An antibody Fv against a RelE/ParE family toxin

The starting design was an antibody Fv set against a mostly helical face of a type II toxin-antitoxin system RelE/ParE family toxin from Rhodobacterales. Nothing was measured: both structures and outcomes are computed predictions.

Target sequence: MQVLAHPLLRRDIEGLAEHVHAVSGSADAARRRLREVHDLIEQVIENPSLGTSVGEALPGWRVRHGGRGRRITLVFRHDAEADEIHLALVSFGGEDWANRSPGRTTHFPDR

Starting design: VH: QVQLLESGAELARPGASVKLSCKASGYTYTDDISQWVRQRPGQGLEWIGAIRFSDGRTRYSQKFKGKATLTADTSSSTASMQLSSLASEDSAVYYCARENDYDDYWGQGTSVTVSS VL: DIQMTQSPSSLSASLGGKVTITCKANQDVLPFLAWYQHKPGKGPRLLIYYASLRESGISSRFSGSGSGRDYSFSISNLEPEDAATYYCLQHFTGTATFGGGTKLEIK

Structure prediction before any mutation:
Amino acid sequence: MQVLAHPLLRRDIEGLAEHVHAVSGSADAARRRLREVHDLIEQVIENPSLGTSVGEALPGWRVRHGGRGRRITLVFRHDAEADEIHLALVSFGGEDWANRSPGRTTHFPDR
Amino acid sequence: QVQLLESGAELARPGASVKLSCKASGYTYTDDISQWVRQRPGQGLEWIGAIRFSDGRTRYSQKFKGKATLTADTSSSTASMQLSSLASEDSAVYYCARENDYDDYWGQGTSVTVSS
Amino acid sequence: DIQMTQSPSSLSASLGGKVTITCKANQDVLPFLAWYQHKPGKGPRLLIYYASLRESGISSRFSGSGSGRDYSFSISNLEPEDAATYYCLQHFTGTATFGGGTKLEIK
Repeated sequence: MQVLAHPLLRRDIEGLAEHVHAVSGSADAARRRLREVHDLIEQVIENPSLGTSVGEALPGWRVRHGGRGRRITLVFRHDAEADEIHLALVSFGGEDWANRSPGRTTHFPDR
Repeated sequence: QVQLLESGAELARPGASVKLSCKASGYTYTDDISQWVRQRPGQGLEWIGAIRFSDGRTRYSQKFKGKATLTADTSSSTASMQLSSLASEDSAVYYCARENDYDDYWGQGTSVTVSS
Repeated sequence: DIQMTQSPSSLSASLGGKVTITCKANQDVLPFLAWYQHKPGKGPRLLIYYASLRESGISSRFSGSGSGRDYSFSISNLEPEDAATYYCLQHFTGTATFGGGTKLEIK
């Protein structure tokens, strides 16, 4: 199984860490949230059936929440035929991942 | 002042098993990840596997599946690795590591020597 | 398991100089990549995590960058204590993989 990240996924993760550091004043708090992002990605790779459907307009796309307080959100799709997992976006807190999802379903890099 | 207290050096015969342990002290939070790494003589570091204390979830390098078995005991803050079916190529220095929300701690290494 | 190619395997440099070490993965590892220092008789020491973030207490002379499959690590203003073997570690898909290591000597 191959894992493909949307080109903007890194900016999501970096933005999450920067936000947590800025709000808390703590590099340790940001490190903890990065660990939680990593754990959520691992869980989805191991079991892509986790989470719930993003919505009717995006069939096959799923969302899973994780981390302390369930404040981290990962949007992904499992293409079982191609044996691929596509990681579309990561959000934190009250960020509107649902409205961001349609813009993230294309432009994944080739294998 | 966190310390990782490692079990002592091991001398084993081919085909035997050994169990290495790694206990954290000076530390109040136990929802950690423990990792194990080895270095054979003249070689680089090899990642063996990891275990999460909170749920016992394990990960193994493909090379060490069936060779290493990781366990964790939250009440004693101890992670253990059992190495089975030992062969001469398993002679190495073995390191444990503990990762929490704040820091990454490493032991000084435990020698395992397999000889007939 | 993801394979990591680290280069160079050894390196010699002068005090006050700068060195750069690279790691390349055989697939995208996102920025879940760390850099370690290892000296004989001691445990490994984490320097950089998440490709570019310095561990607490690590000098700003150490830096990391990169994304996707390609990562770099640099040490500026070299000091004698920087003599060690350096390793990248990817930790993306549930298992981790070290690069082959780079032995740094200071002239």

Numbering is sequential along each chain. Light-chain L30, F32 and Y50 covered a largely hydrophobic patch including target L9, I13, L34 and I41. Charged pairs lay around it, with heavy-chain R52, R59 and D101 meeting target D39, E46 and R35, respectively. Each mutation was made on the best design so far, the template, and judged against it.

Light-chain F32T was flagged for a large predicted loss of affinity. In CDR-L1, the phenylalanine had rested against target H38 and I41. With threonine the Fv could not be placed reliably, perhaps because a small polar side chain left that surface uncovered.

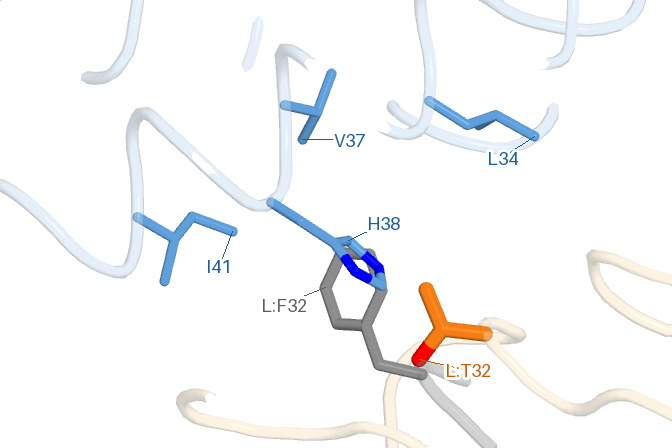
Light-chain F32T near target L34, H38 and I41, with the old side chain gray, the new one orange and target residues blue. These views use one predicted model apiece and draw its polar contacts as dashes; the text goes by what most predictions agree on, which may be fewer bonds.

With light-chain F32L, predicted binding was greatly diminished. Leucine kept the position hydrophobic, yet no dependable complex emerged, suggesting that target H38 and I41 needed more than a greasy neighbor.

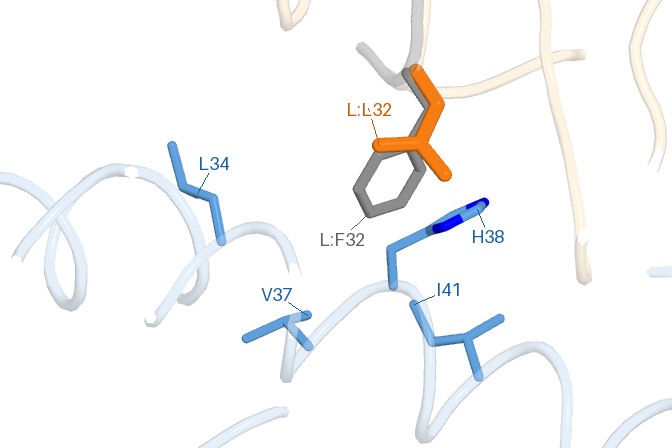
Light-chain F32L laid onto the template's pose, near target L34, H38 and I41.

The computed verdict on light-chain Y50L was strongly destabilizing for binding. This CDR-L2 tyrosine had lain against target I13 and L34. Leucine may have lacked the ring's reach, although the variant's placement was too uncertain to tell.

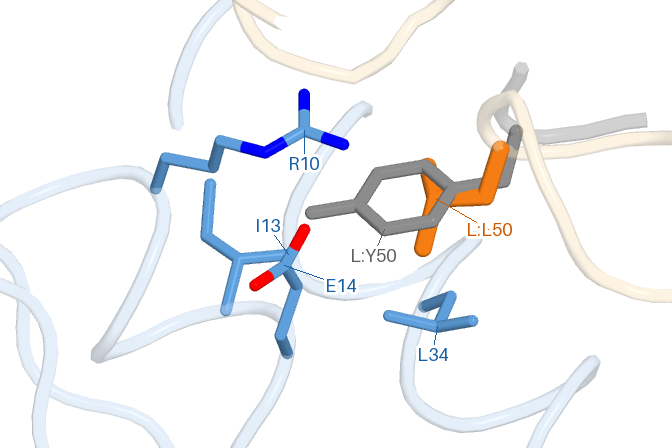
Light-chain Y50L with target R10, I13, E14 and L34.

The model suggested that light-chain F32Q severely hindered recognition of the target. A flexible amide replaced the ring beside target H38 and I41, and the binding mode was again unresolved. Side-chain length was apparently no substitute for a flat nonpolar face.

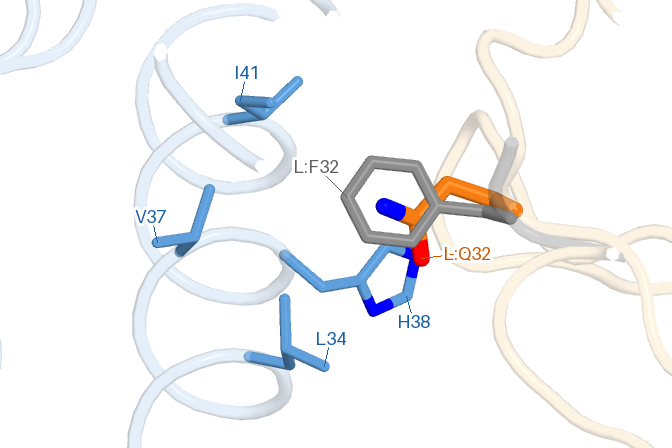
Light-chain F32Q laid onto the template's pose, near target L34, H38 and I41.

Light-chain L30E drew a flag for a steep drop in predicted affinity. The CDR-L1 leucine had nestled against target A5, L9 and R10, whereas glutamate gave no trustworthy arrangement. Burying a charge there plausibly cost more than the nearby arginine could repay.

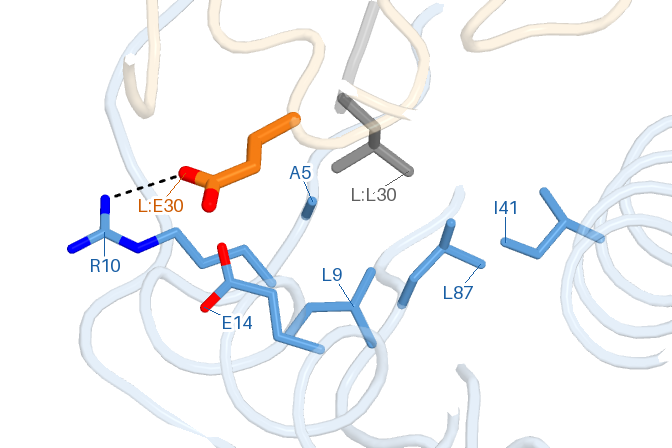
Light-chain L30E with target A5, L9, R10 and E14.

When light-chain P31I was examined, modelled binding was greatly enhanced. Isoleucine kept the CDR-L1 proline's contact with target R10, while neighboring light-chain L30 gained one with target I13. Exchanging proline's constrained backbone for a branched hydrophobic residue may have let the loop settle more closely. This design became the template.

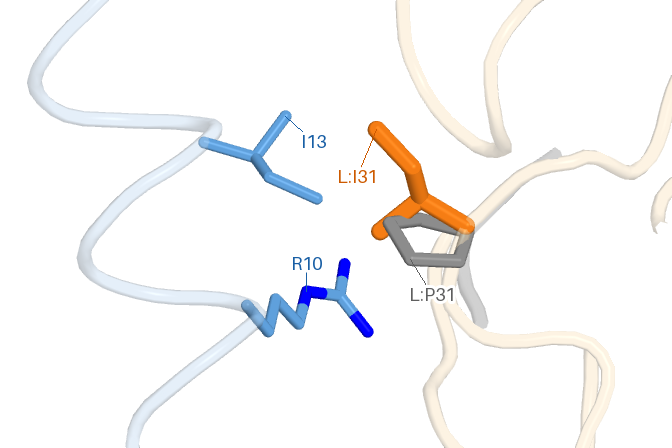
Light-chain P31I with target R10 and I13.

Light-chain L53Y was judged stabilizing for binding in the prediction. The CDR-L2 leucine had only grazed target L34, while tyrosine lay firmly against it. The longer, broader side chain probably extended the cover over the hydrophobic patch. The mutation was carried forward.

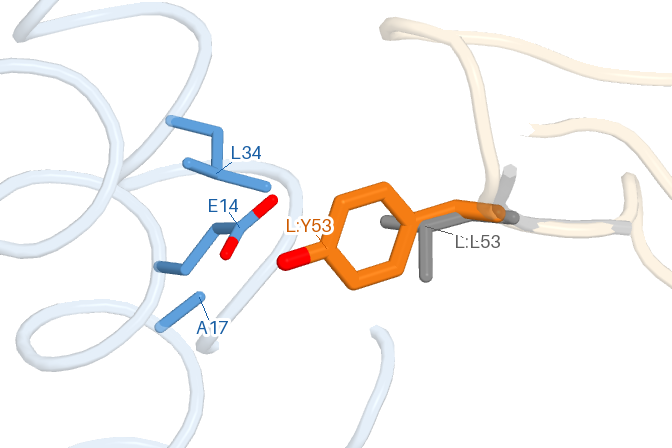
Light-chain L53Y with target E14, A17 and L34.

The model indicated that light-chain A51D improved recognition. Alanine at this CDR-L2 position had made no consistent contact, but aspartate formed a salt bridge with target R10, which seemingly outweighed the like charge of target E14 nearby. Light-chain L30 gained a backbone hydrogen bond to target R10 and ceded its contact with target I13 to light-chain I31, while light-chain S67 lost touch with that arginine. The aspartate joined the template.

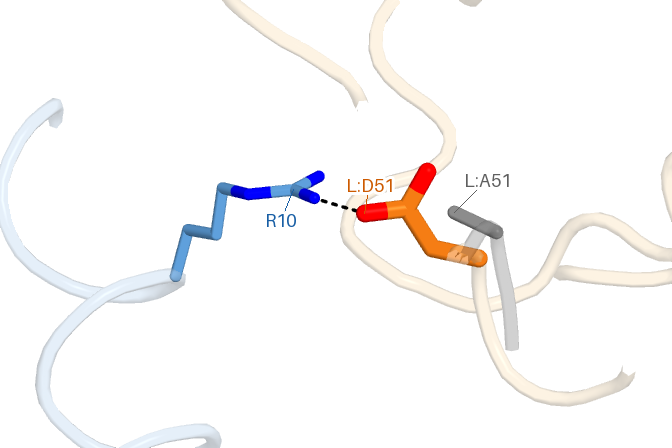
Light-chain A51D with target R10.

Light-chain L30Y was flagged for a large computed affinity loss. Tyrosine hydrogen-bonded to the backbone of target A5 but gave up leucine's snug fit against target L9 and R10. Light-chain I31, F92 and T93 also lost contact with target L34, I41 and I45, respectively, as though the bulkier residue had nudged the light chain out of place. Leucine stayed.

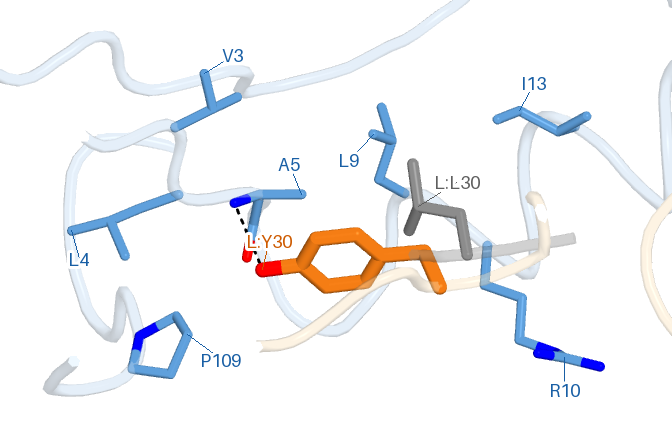
Light-chain L30Y with target A5, L9, R10 and I13.

With light-chain Y50G, expected binding was diminished. In this template the tyrosine had leaned on target L34 and hydrogen-bonded to the backbone of target R35, and glycine did neither. New hydrogen bonds from light-chain G68 and Y71 to target R10 apparently did not compensate, and the tyrosine was retained.

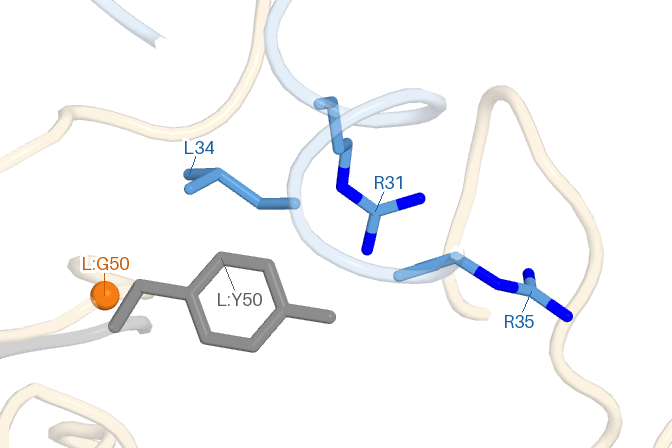
Light-chain Y50G with target R31, L34 and R35.

For light-chain F32I, the predicted verdict was heavily destabilizing for binding. Isoleucine still met target H38 but no longer reached target I41. Backbone hydrogen bonds from light-chain L30 to target R10 and from light-chain F92 to target H38 disappeared too, hinting that the ring had helped seat both CDR-L1 and CDR-L3.

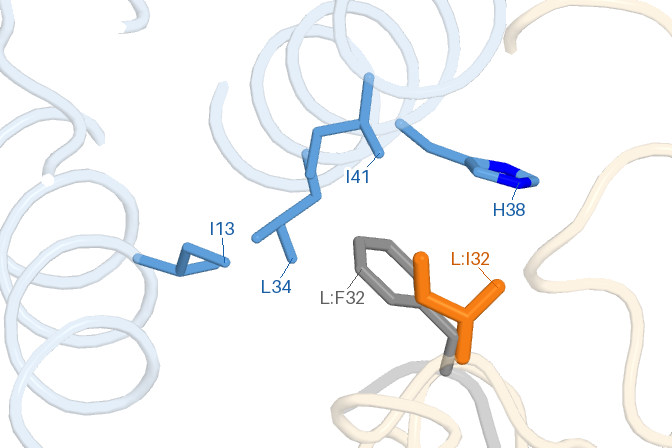
Light-chain F32I with target I13, L34, H38 and I41.

The model suggested that light-chain F32L, now made on the updated template, badly hindered recognition. Without the ring against target H38 and I41, the Fv again found no reliable position. The mutations adopted nearby had evidently not made phenylalanine dispensable.

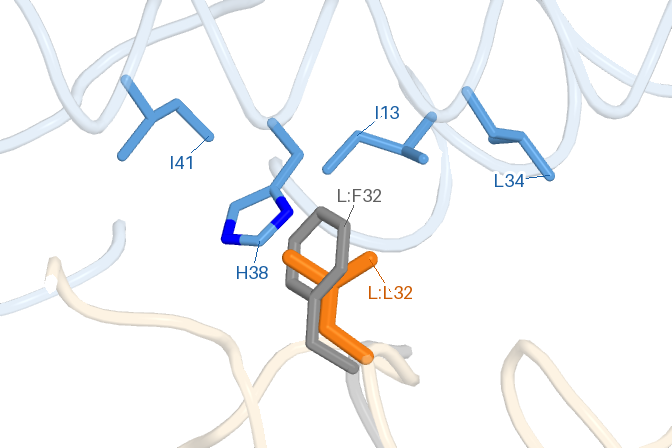
Light-chain F32L with target I13, L34, H38 and I41.

Light-chain L30F raised a flag for lower predicted affinity. Phenylalanine kept leucine's neighbors and added target I13, but the backbone hydrogen bond to target R10 was lost. As with tyrosine, light-chain I31 and F92 parted from target L34 and I41, so a ring here probably disturbed the surrounding fit. Despite a new salt bridge between heavy-chain D103 and target R31, the design was set aside.

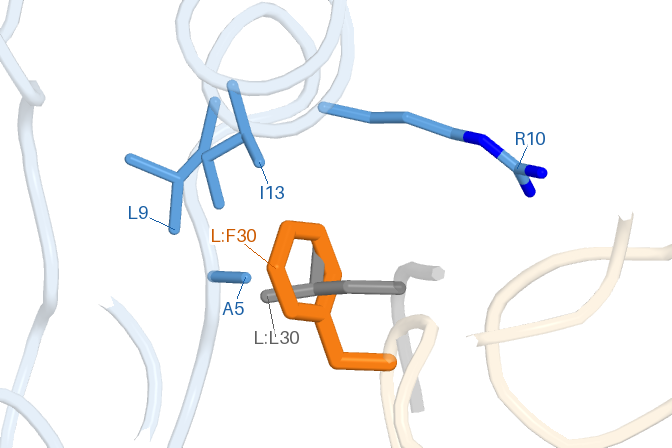
Light-chain L30F with target A5, L9, R10 and I13.

When heavy-chain Y29L was examined, modelled binding was essentially unaffected. Neither residue at this CDR-H1 position consistently touched the target. Heavy-chain E99 gained a salt bridge to target R35 as heavy-chain N100 lost its backbone hydrogen bond there, possibly an even trade. The template was unchanged.

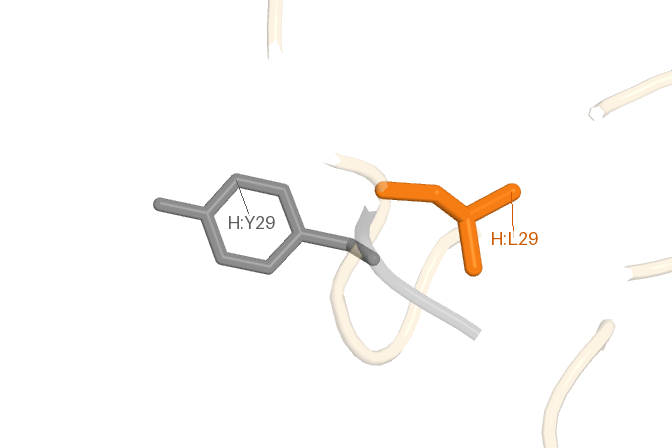
Heavy-chain Y29L, with no target residue near enough to be drawn.

Light-chain D51W was computed to be strongly destabilizing for binding. Tryptophan lay across target R10 and E14 but forfeited aspartate's salt bridge, and light-chain F92 lost contact with target I41. A compact complementary charge seemed to suit this spot better than bulk, and aspartate remained.

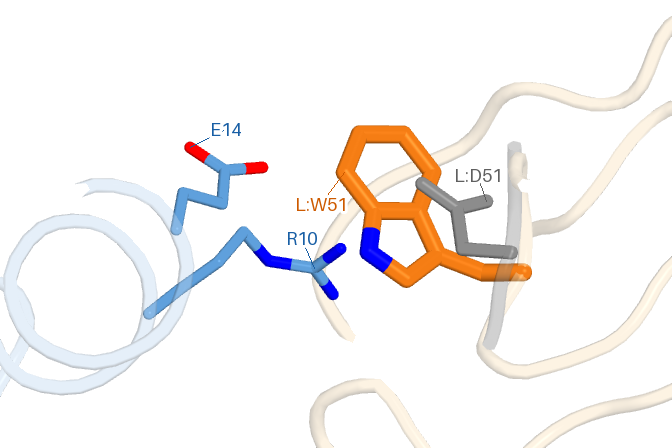
Light-chain D51W with target R10 and E14.

The model suggested that light-chain Q27H left recognition about the same. The CDR-L1 glutamine had merely brushed target V3, whereas histidine sat against it and hydrogen-bonded to its backbone. Elsewhere, a backbone hydrogen bond to target R10 appeared and another to target R35 vanished. The contacts did not explain why the closer fit brought no benefit, and the mutation was not kept.

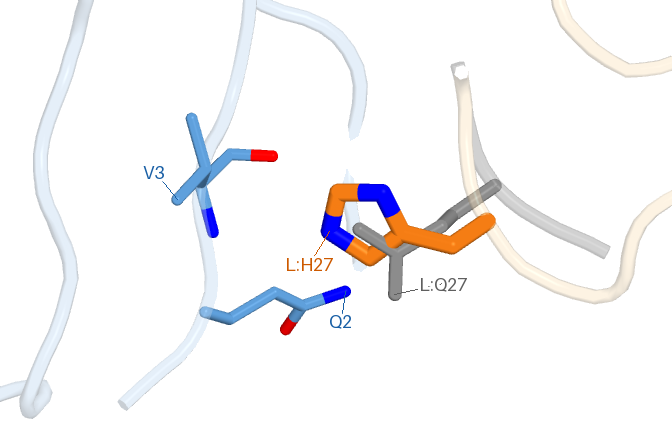
Light-chain Q27H with target Q2 and V3.

The best design overall carried light-chain P31I, L53Y and A51D. It was predicted to bind far better than the start, with a confidently modelled interface.

Final design: VH: QVQLLESGAELARPGASVKLSCKASGYTYTDDISQWVRQRPGQGLEWIGAIRFSDGRTRYSQKFKGKATLTADTSSSTASMQLSSLASEDSAVYYCARENDYDDYWGQGTSVTVSS VL: DIQMTQSPSSLSASLGGKVTITCKANQDVLIFLAWYQHKPGKGPRLLIYYDSYRESGISSRFSGSGSGRDYSFSISNLEPEDAATYYCLQHFTGTATFGGGTKLEIK

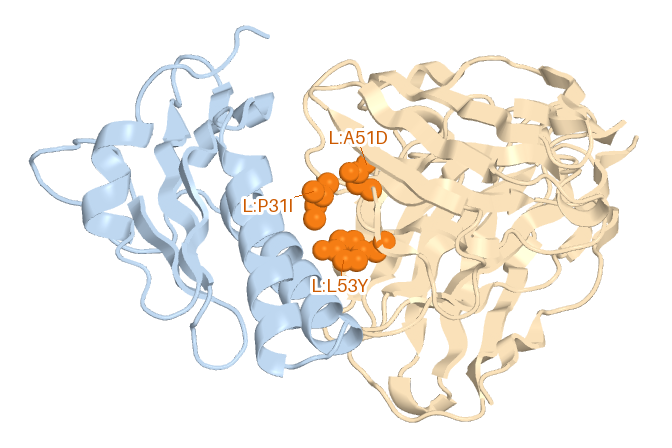
The final complex, with the target pale blue, the binder pale orange and the side chains from light-chain P31I, A51D and L53Y as orange spheres.

Against this target, the predictions favored a closely fitted hydrophobic center built from CDR-L1 and CDR-L2. On the light chain, that meant leucine at 30 against target A5, L9 and R10, isoleucine at 31 against target R10, I13 and L34, and phenylalanine at 32 against target H38 and I41. They also favored tyrosines at light-chain 50 and 53 over target L34, and a small acidic residue at light-chain 51 facing target R10. Heavy-chain salt bridges to target R32, R35, D39, E42 and E46 completed the modelled interface, although the residues making them were never varied.

The changes to avoid, by the same predictions, were removing the rings at light-chain 32 or 50, putting an acid or an aromatic ring at light-chain 30, and trading the charge at light-chain 51 for bulk. Added size was favored where it reached hydrophobic surface while leaving the neighboring contacts intact.